User: The target is cysteine dioxygenase from an Acidimicrobiaceae bacterium.

Target sequence: MSDSRLLRRIVDPVRRLYAEDMPEPELWSRISDVLEAALADPELKAAARDWPKSHDRTNNRYTNLLFYEDPDFGFVVNGLVKDETGRTPVHDHGHAWVAYGLLEGAETVLRYRDPAGAASVLEPDEEISLTIGEVDLVPPWTFHAEQAETDRTVAVMVRSARVGKFAHRRLNPDTGETHDHPGPHQIPYDL

Starting minibinder: SKVEEFLEELERIAKAIIDFGKEITKDPNLDKKIKFDIEHFIDLLGSMVDIFAYDTREELKKQ

Computed backbone of the complex, before any changes:
Amino acid sequence: MSDSRLLRRIVDPVRRLYAEDMPEPELWSRISDVLEAALADPELKAAARDWPKSHDRTNNRYTNLLFYEDPDFGFVVNGLVKDETGRTPVHDHGHAWVAYGLLEGAETVLRYRDPAGAASVLEPDEEISLTIGEVDLVPPWTFHAEQAETDRTVAVMVRSARVGKFAHRRLNPDTGETHDHPGPHQIPYDL
Amino acid sequence: SKVEEFLEELERIAKAIIDFGKEITKDPNLDKKIKFDIEHFIDLLGSMVDIFAYDTREELKKQ
Repeated sequence: MSDSRLLRRIVDPVRRLYAEDMPEPELWSRISDVLEAALADPELKAAARDWPKSHDRTNNRYTNLLFYEDPDFGFVVNGLVKDETGRTPVHDHGHAWVAYGLLEGAETVLRYRDPAGAASVLEPDEEISLTIGEVDLVPPWTFHAEQAETDRTVAVMVRSARVGKFAHRRLNPDTGETHDHPGPHQIPYDL
Repeated sequence: SKVEEFLEELERIAKAIIDFGKEITKDPNLDKKIKFDIEHFIDLLGSMVDIFAYDTREELKKQ
């Protein structure tokens, strides 16, 4: 298990917050503050220069670096390196909370309301400009898409659960239909 | 091993399907629903194959 100072700067406060047994919205607001403070650490930005791009033996750009999985509370800490501009599919994270922090680059996050029905065309109902040092907090069952605006985008995330073992949903905004997806692949990486 | 040969072949075939699907979705005249369904399918295929191959290789290391 990695014991790096950078990792502990996130993990130790998050573990303390989990132990306080507060309501999840308050917990995740506080976790977002922890992540925001960690993003300000110049050593984290320096370490991220060496992070591998999303590895994709089949050209799938969803691969995340797994820095930590908590054995008691189940939260995870991830890294992600995107090496081109582009928009993700419209998706949610199922039952998981995700605090998504931008370490390098710029992104536009598009939020969608829950589908009204199969025949509805959905437009984004909120745009969030995310710049270096900012955190987007995504609650469970919240449909969104991320548009990378820069050639290199680097993110750090805290998730309430390790993805790949439960369904995320993809949304077709033209029809309102949803489809199950396991979410991004996770590859262990020492921070 | 025969398992590693299987994984390599699975990954090769999946990549070919994904690459072809991406090429199809570049057609600006493609029906929007079909475009979405193809994009979703190849996204799902890639994720499932990558997860399966990674987990299987990790299990082989325990041999």

All structures and effects on binding here are computed predictions, not measurements.

What is the net effect on binding of the binder mutation S47Y?

Expert: A predicted net gain, so Y47 is carried forward. In the binder's second helix, S47 hydrogen-bonds to target H181. Tyrosine instead lies along target H181, P182, G183 and P184. Its broad ring probably suits this proline-rich stretch, most of which serine is too short to reach.

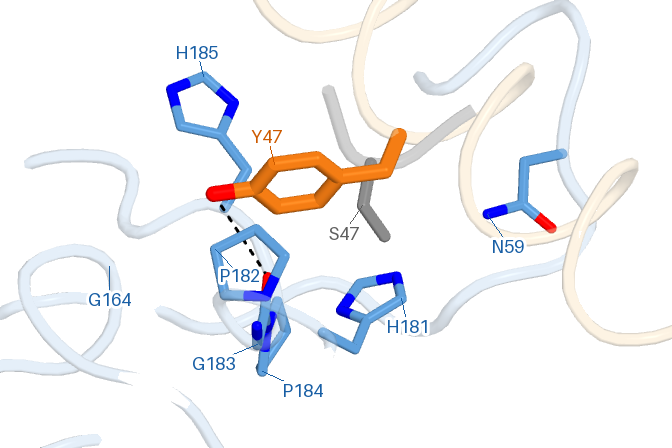
S47Y beside target H181 to H185, with the old side chain gray, the new one orange and target residues blue. In every panel, a dashed line is a polar contact in that particular model; some don't hold up in repeat predictions, and the text doesn't count them.

User: Rate K32Q with K33I as positive, negative or null for affinity.

Expert: Negative, the predictions suggest. In helix 2 of the running best, K32 rests against target D174 and makes a backbone hydrogen bond to target N172, while K33 forms a salt bridge with target E177. The variant has no reliable placement. Removing positive charge beside an acidic patch may be the cause.

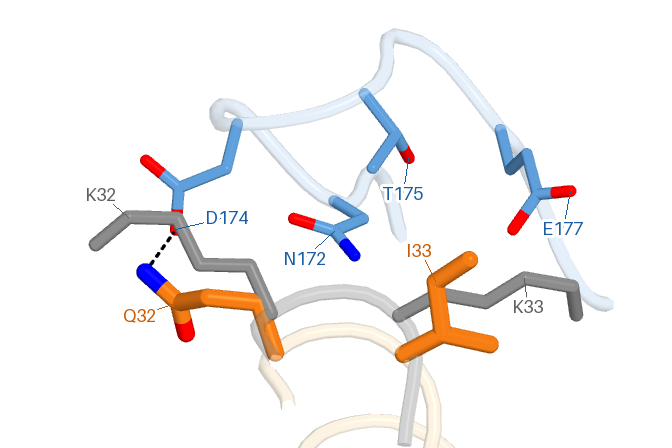
K32Q and K33I with target N172, D174, T175 and E177.

User: Explain what D50N does to binding.

Expert: It leaves predicted binding about the same, and D50 stays. This helix 2 aspartate hydrogen-bonds to the target's T58 side chain and R57 to N59 backbone, but sits near the like charge of target D56. Asparagine only grazes that loop, while binder K22 gains a bond to the target's N59 backbone. Lost bonds and relieved repulsion may roughly cancel.

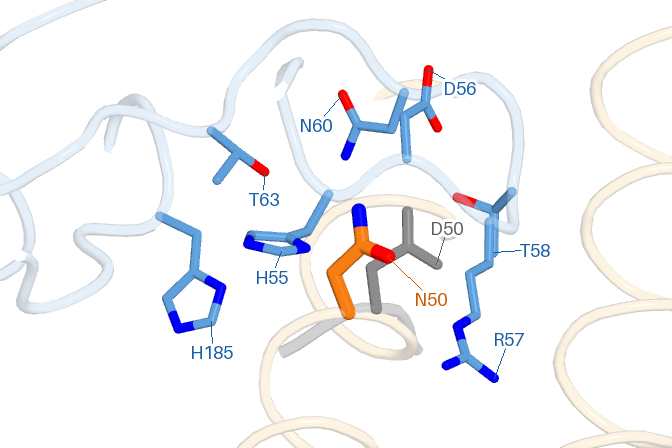
D50N with target H55, D56, R57 and T58.

User: What is the net effect of giving the running best Y47D?

Expert: A net loss in modelled binding. The ring covering target H181 to P184 is gone, and the binder's position becomes uncertain. A short, charged side chain seems a poor match for those prolines.

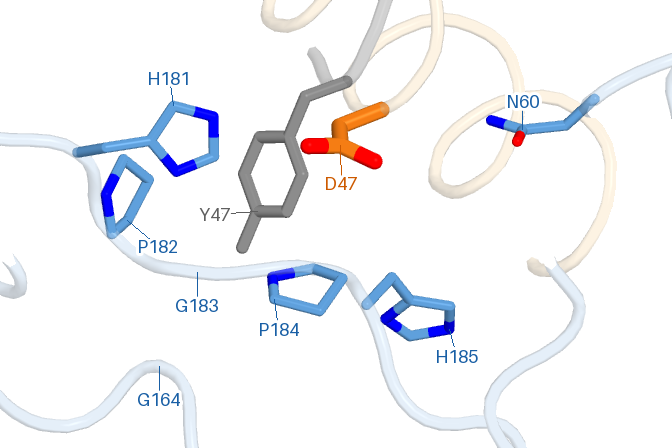
Y47D with target N60 and H181 to H185.

User: Is Y54H positive, negative or null?

Expert: Strongly negative for predicted affinity. Y54, late in helix 2, sits against target H185 and I187, and with histidine no dependable pose emerges. The smaller, more polar ring may cover this partly hydrophobic patch poorly.

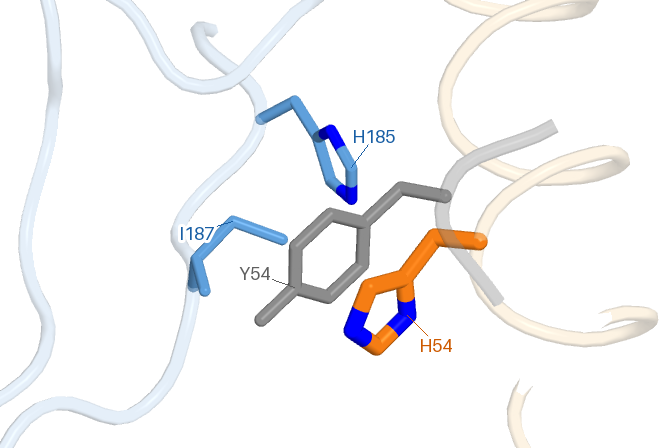
Y54H with target H185 and I187.

User: What do D37E and Y54L do together?

Expert: They greatly impair predicted binding. In helix 2, D37 hydrogen-bonds to target H179, and Y54 meets target H185 and I187. The variant cannot be placed with confidence. The result fits a need for tyrosine at 54, though D37E may share the blame.

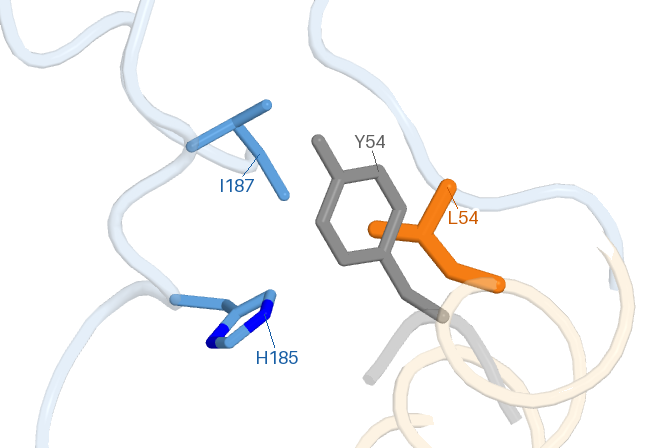
Y54L with target H185 and I187.

User: What is the net effect of K15Y, I18S and Y47R?

Expert: A computed net loss. In helix 1, Y15 settles against target T58 and N59, where lysine made little contact, but S18 largely gives up isoleucine's packing on T58. Binder R47 runs along target P182 to H185 and bonds to the backbone there, yet leaves H181. Binder D37 also loses its bond to target H179. No single mutation can be blamed.

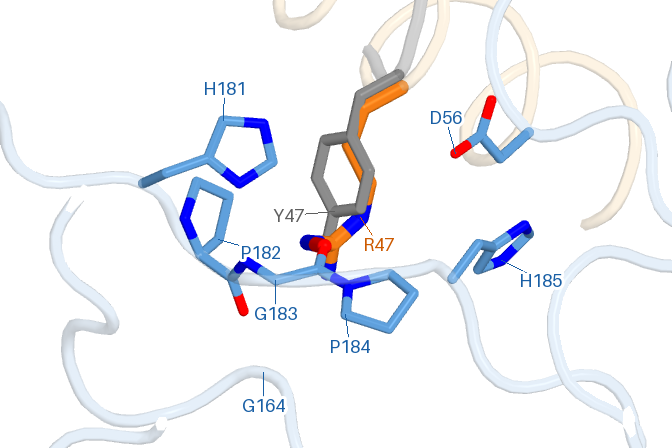
Y47R with target H181 to H185.

User: How does H40F rate for affinity?

Expert: Positive, by prediction, and F40 joins the running best. In the middle of helix 2, H40 touches target H179 and H181 and hydrogen-bonds to the D180 backbone. Phenylalanine gives up that bond but packs against all of them and target R170, while binder L44 reaches target P182. Aromatic packing appears to matter more here than the hydrogen bond.

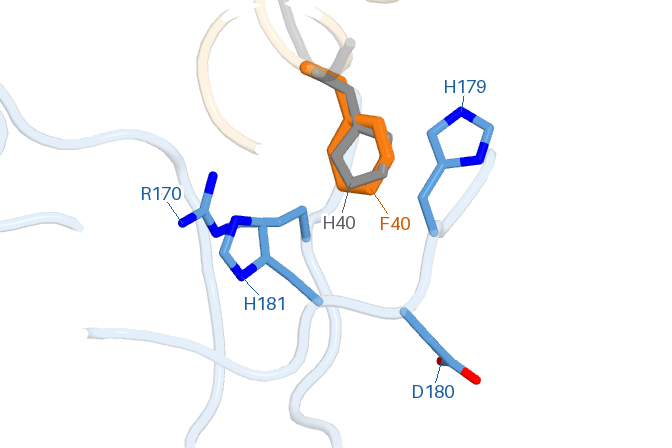
H40F with target R170, H179, D180 and H181.

User: Explain what K22Q with F40D does.

Expert: The pair sharply impairs modelled binding. Binder D40 gains a salt bridge to target R170 and hydrogen bonds to H179 and H181, but binder Y47 and Y54 lose their packing on target H185 and I187, respectively. Position 22 in helix 1 hardly meets the target either way. The likelier cause is that polar bonds cannot repay losing the ring and stripping water from a charge.

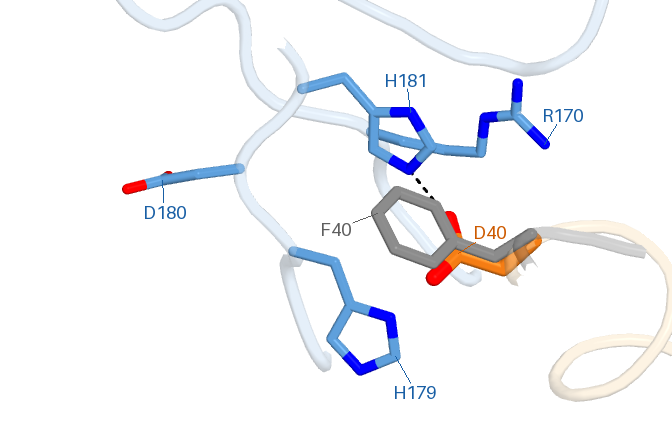
F40D with target R170, H179, D180 and H181.

User: What is the net effect of D43Q?

Expert: An expected net loss. In helix 2, D43 forms a salt bridge with target R170 and a hydrogen bond with H181. Glutamine still hydrogen-bonds to R170, but loses the charge pairing and the H181 bond, suggesting that this site prefers a carboxylate.

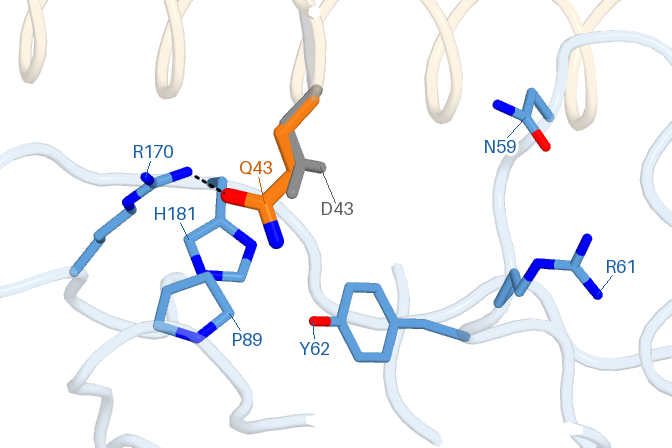
D43Q with target N59, R61, R170 and H181.

User: Rate D37N for affinity.

Expert: Negative, as modelled. Binder D37 lies near the like-charged target E177 but hydrogen-bonds to target H179. Asparagine makes no lasting contact, so that bond may be worth more than the repulsion costs.

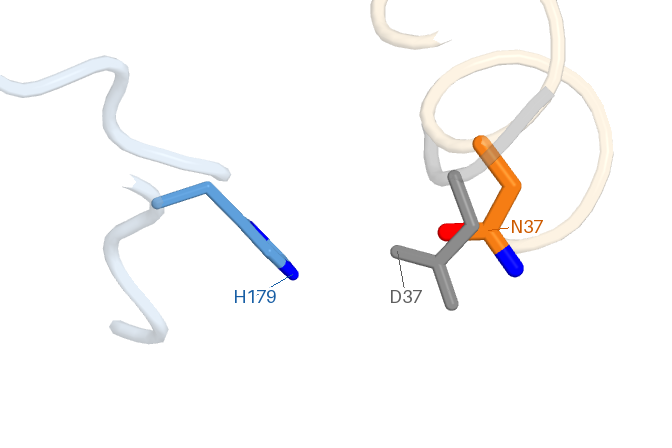
D37N with target H179.

User: What do K33Y and Y47D do to binding?

Expert: They are predicted to impair it. Binder position 33 trades its salt bridge with target E177 for packing on T175. Binder D47 hydrogen-bonds to target N60 and H181 but abandons P182 to H185. Y47D is already unfavorable alone in an earlier trial, so the part played by K33Y is unclear.

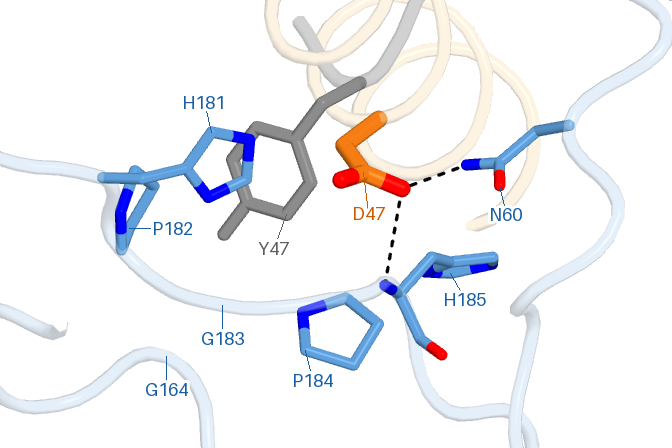
Y47D with target N60, G164 and H181 to H185.

User: What is the net effect of F40H with R57I in the binder?

Expert: A large predicted loss. Binder H40 regains its bond to the target's D180 backbone but loses packing on R170. Near the end of helix 2, R57I removes the repulsion between binder R57 and target R57, leaving only slight contact. Undoing H40F probably explains part of the loss, but the contacts do not clearly explain its size.

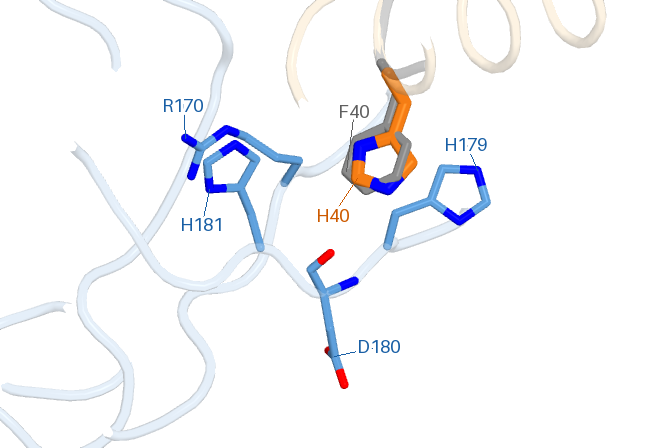
F40H with target R170, H179, D180 and H181.

User: Are F36I, F40L and Y54I together positive, negative or null?

Expert: Strongly negative in the predictions. Binder F36 lies against target R170, L171, N172 and H179, with F40 beside it and Y54 farther along helix 2. With all three rings replaced, no trustworthy pose is found. Hydrophobicity alone seems insufficient for at least one of these sites.

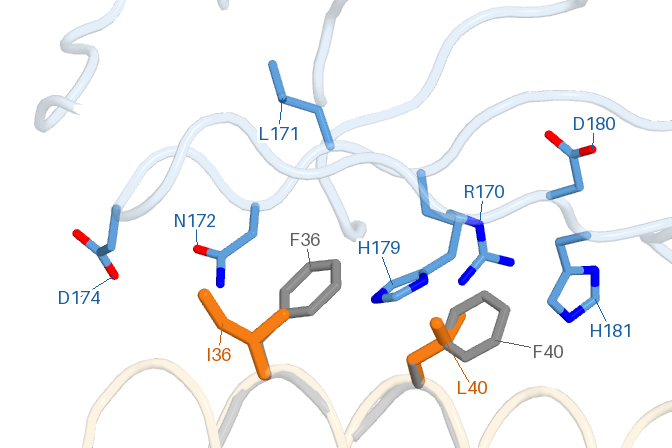
F40L and F36I, laid onto the earlier design's pose, with target R170 to N172 and H179 to H181.

User: Explain what K32V does.

Expert: It leaves computed binding essentially unchanged, so K32 stays. Valine keeps the contact with target D174, and its backbone hydrogen-bonds to target N172. The charge at 32 looks dispensable, which hints that K33I drives the earlier loss with K32Q and K33I.

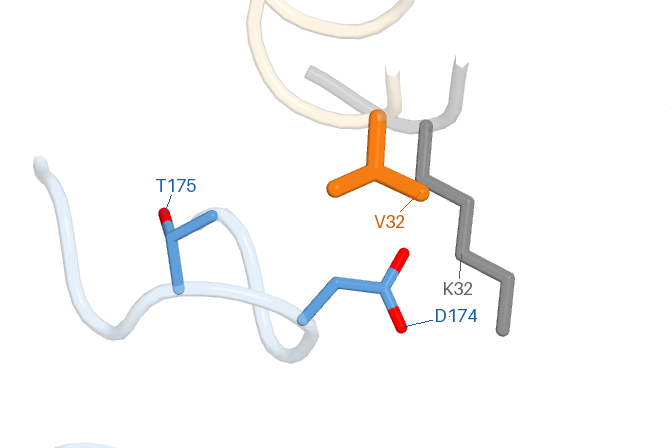
K32V with target D174 and T175.

User: What is the net effect of F36Y with L44F?

Expert: A net loss, as predicted. Binder Y36 adds a hydrogen bond to target H179 but loses contact with R170. F44, also in helix 2, meets target H181 and P182 just as leucine does. Binder G46 and D50 lose contacts with target T58, so the added bulk may shift the helix.

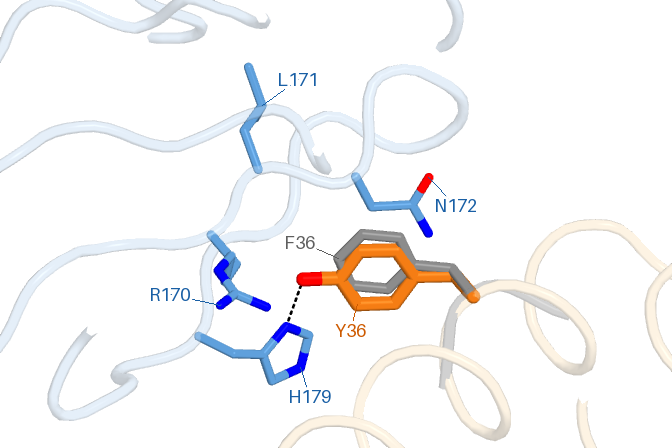
F36Y with target R170, L171, N172 and H179.

User: Rate V49T with I51V.

Expert: Positive for predicted affinity, and both helix 2 mutations are kept. T49 nestles against target T58, which valine only brushes, and V51 retains isoleucine's contact with target H185. Threonine may suit the polar loop better, but neither mutation is tried alone.

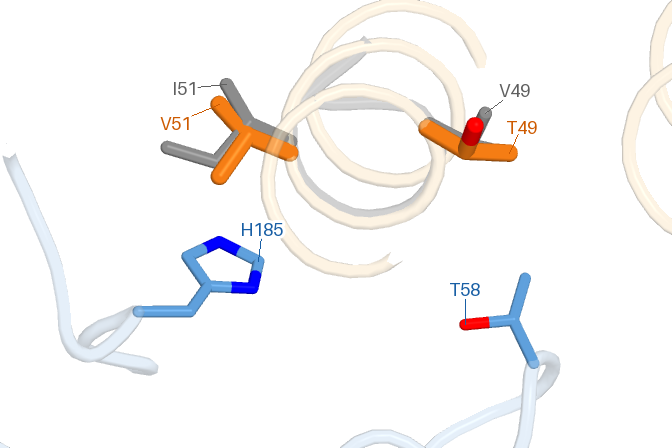
I51V and V49T with target T58 and H185.

User: What do E11Y, K15H and M48N do to binding?

Expert: They enhance predicted binding, and all are carried forward. In helix 1, Y11 keeps glutamate's packing on target R57, while binder E8 takes over the salt bridge. H15 hydrogen-bonds to target T58 and the R57 backbone, which lysine scarcely reaches. Position 48 in helix 2 has no stable target contact before or after. A closer fit to the loop is plausible, though the credit cannot be divided.

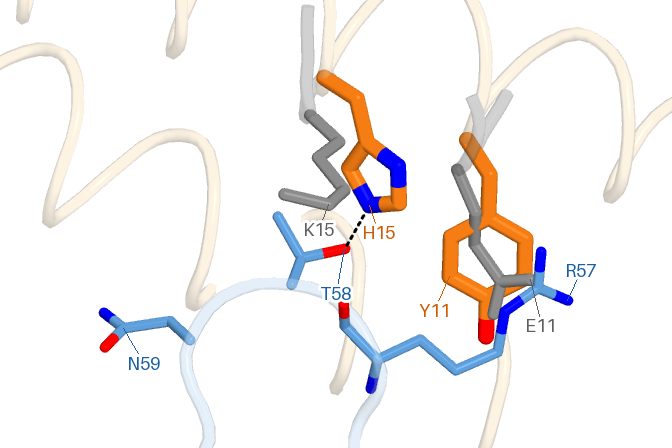
K15H and E11Y with target R57, T58 and N59.

User: Which design is best overall?

Expert: The one carrying E11Y, K15H, H40F, S47Y, M48N, V49T and I51V. It is predicted to bind far better than the start, with a confidently modelled interface.

Final sequence: SKVEEFLEELYRIAHAIIDFGKEITKDPNLDKKIKFDIEFFIDLLGYNTDVFAYDTREELKKQ

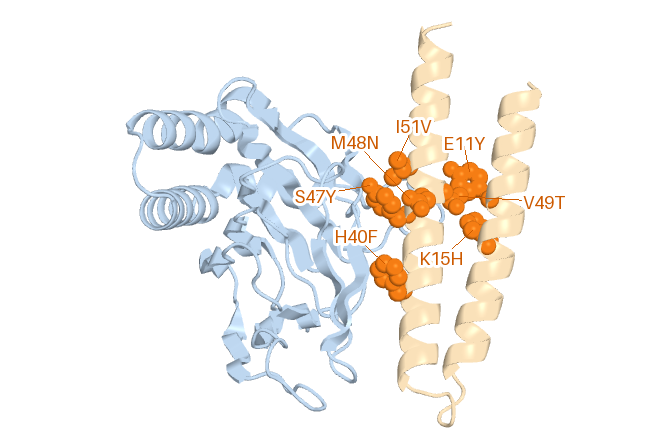
The final complex, with the target pale blue, the binder pale orange and side chains that differ from the start as orange spheres.

User: What does this target want from a binder?

Expert: The predictions favor aromatic rings along binder helix 2: phenylalanine at 40 against target R170 and H179 to H181, tyrosine at 47 along target H181 to H185, and tyrosine at 54 on target H185 and I187. Binder F36 probably belongs with them, though it is only changed alongside other positions.

Around those rings, they favor binder D43 for target R170, binder D37 for target H179 and, less certainly, binder K33 for target E177. At the target's R57 to N59 loop, the favored design offers E8, Y11, H15 and D50, although Y11 and H15 are supported only as part of a group. Binder positions 32 and 50 tolerate valine and asparagine, respectively.

The predictions argue against swapping the rings for charged, aliphatic or smaller polar side chains, neutralizing binder D37 or D43, or enlarging 36 and 44 together. A new hydrogen bond or salt bridge is not expected to help here if it costs aromatic packing.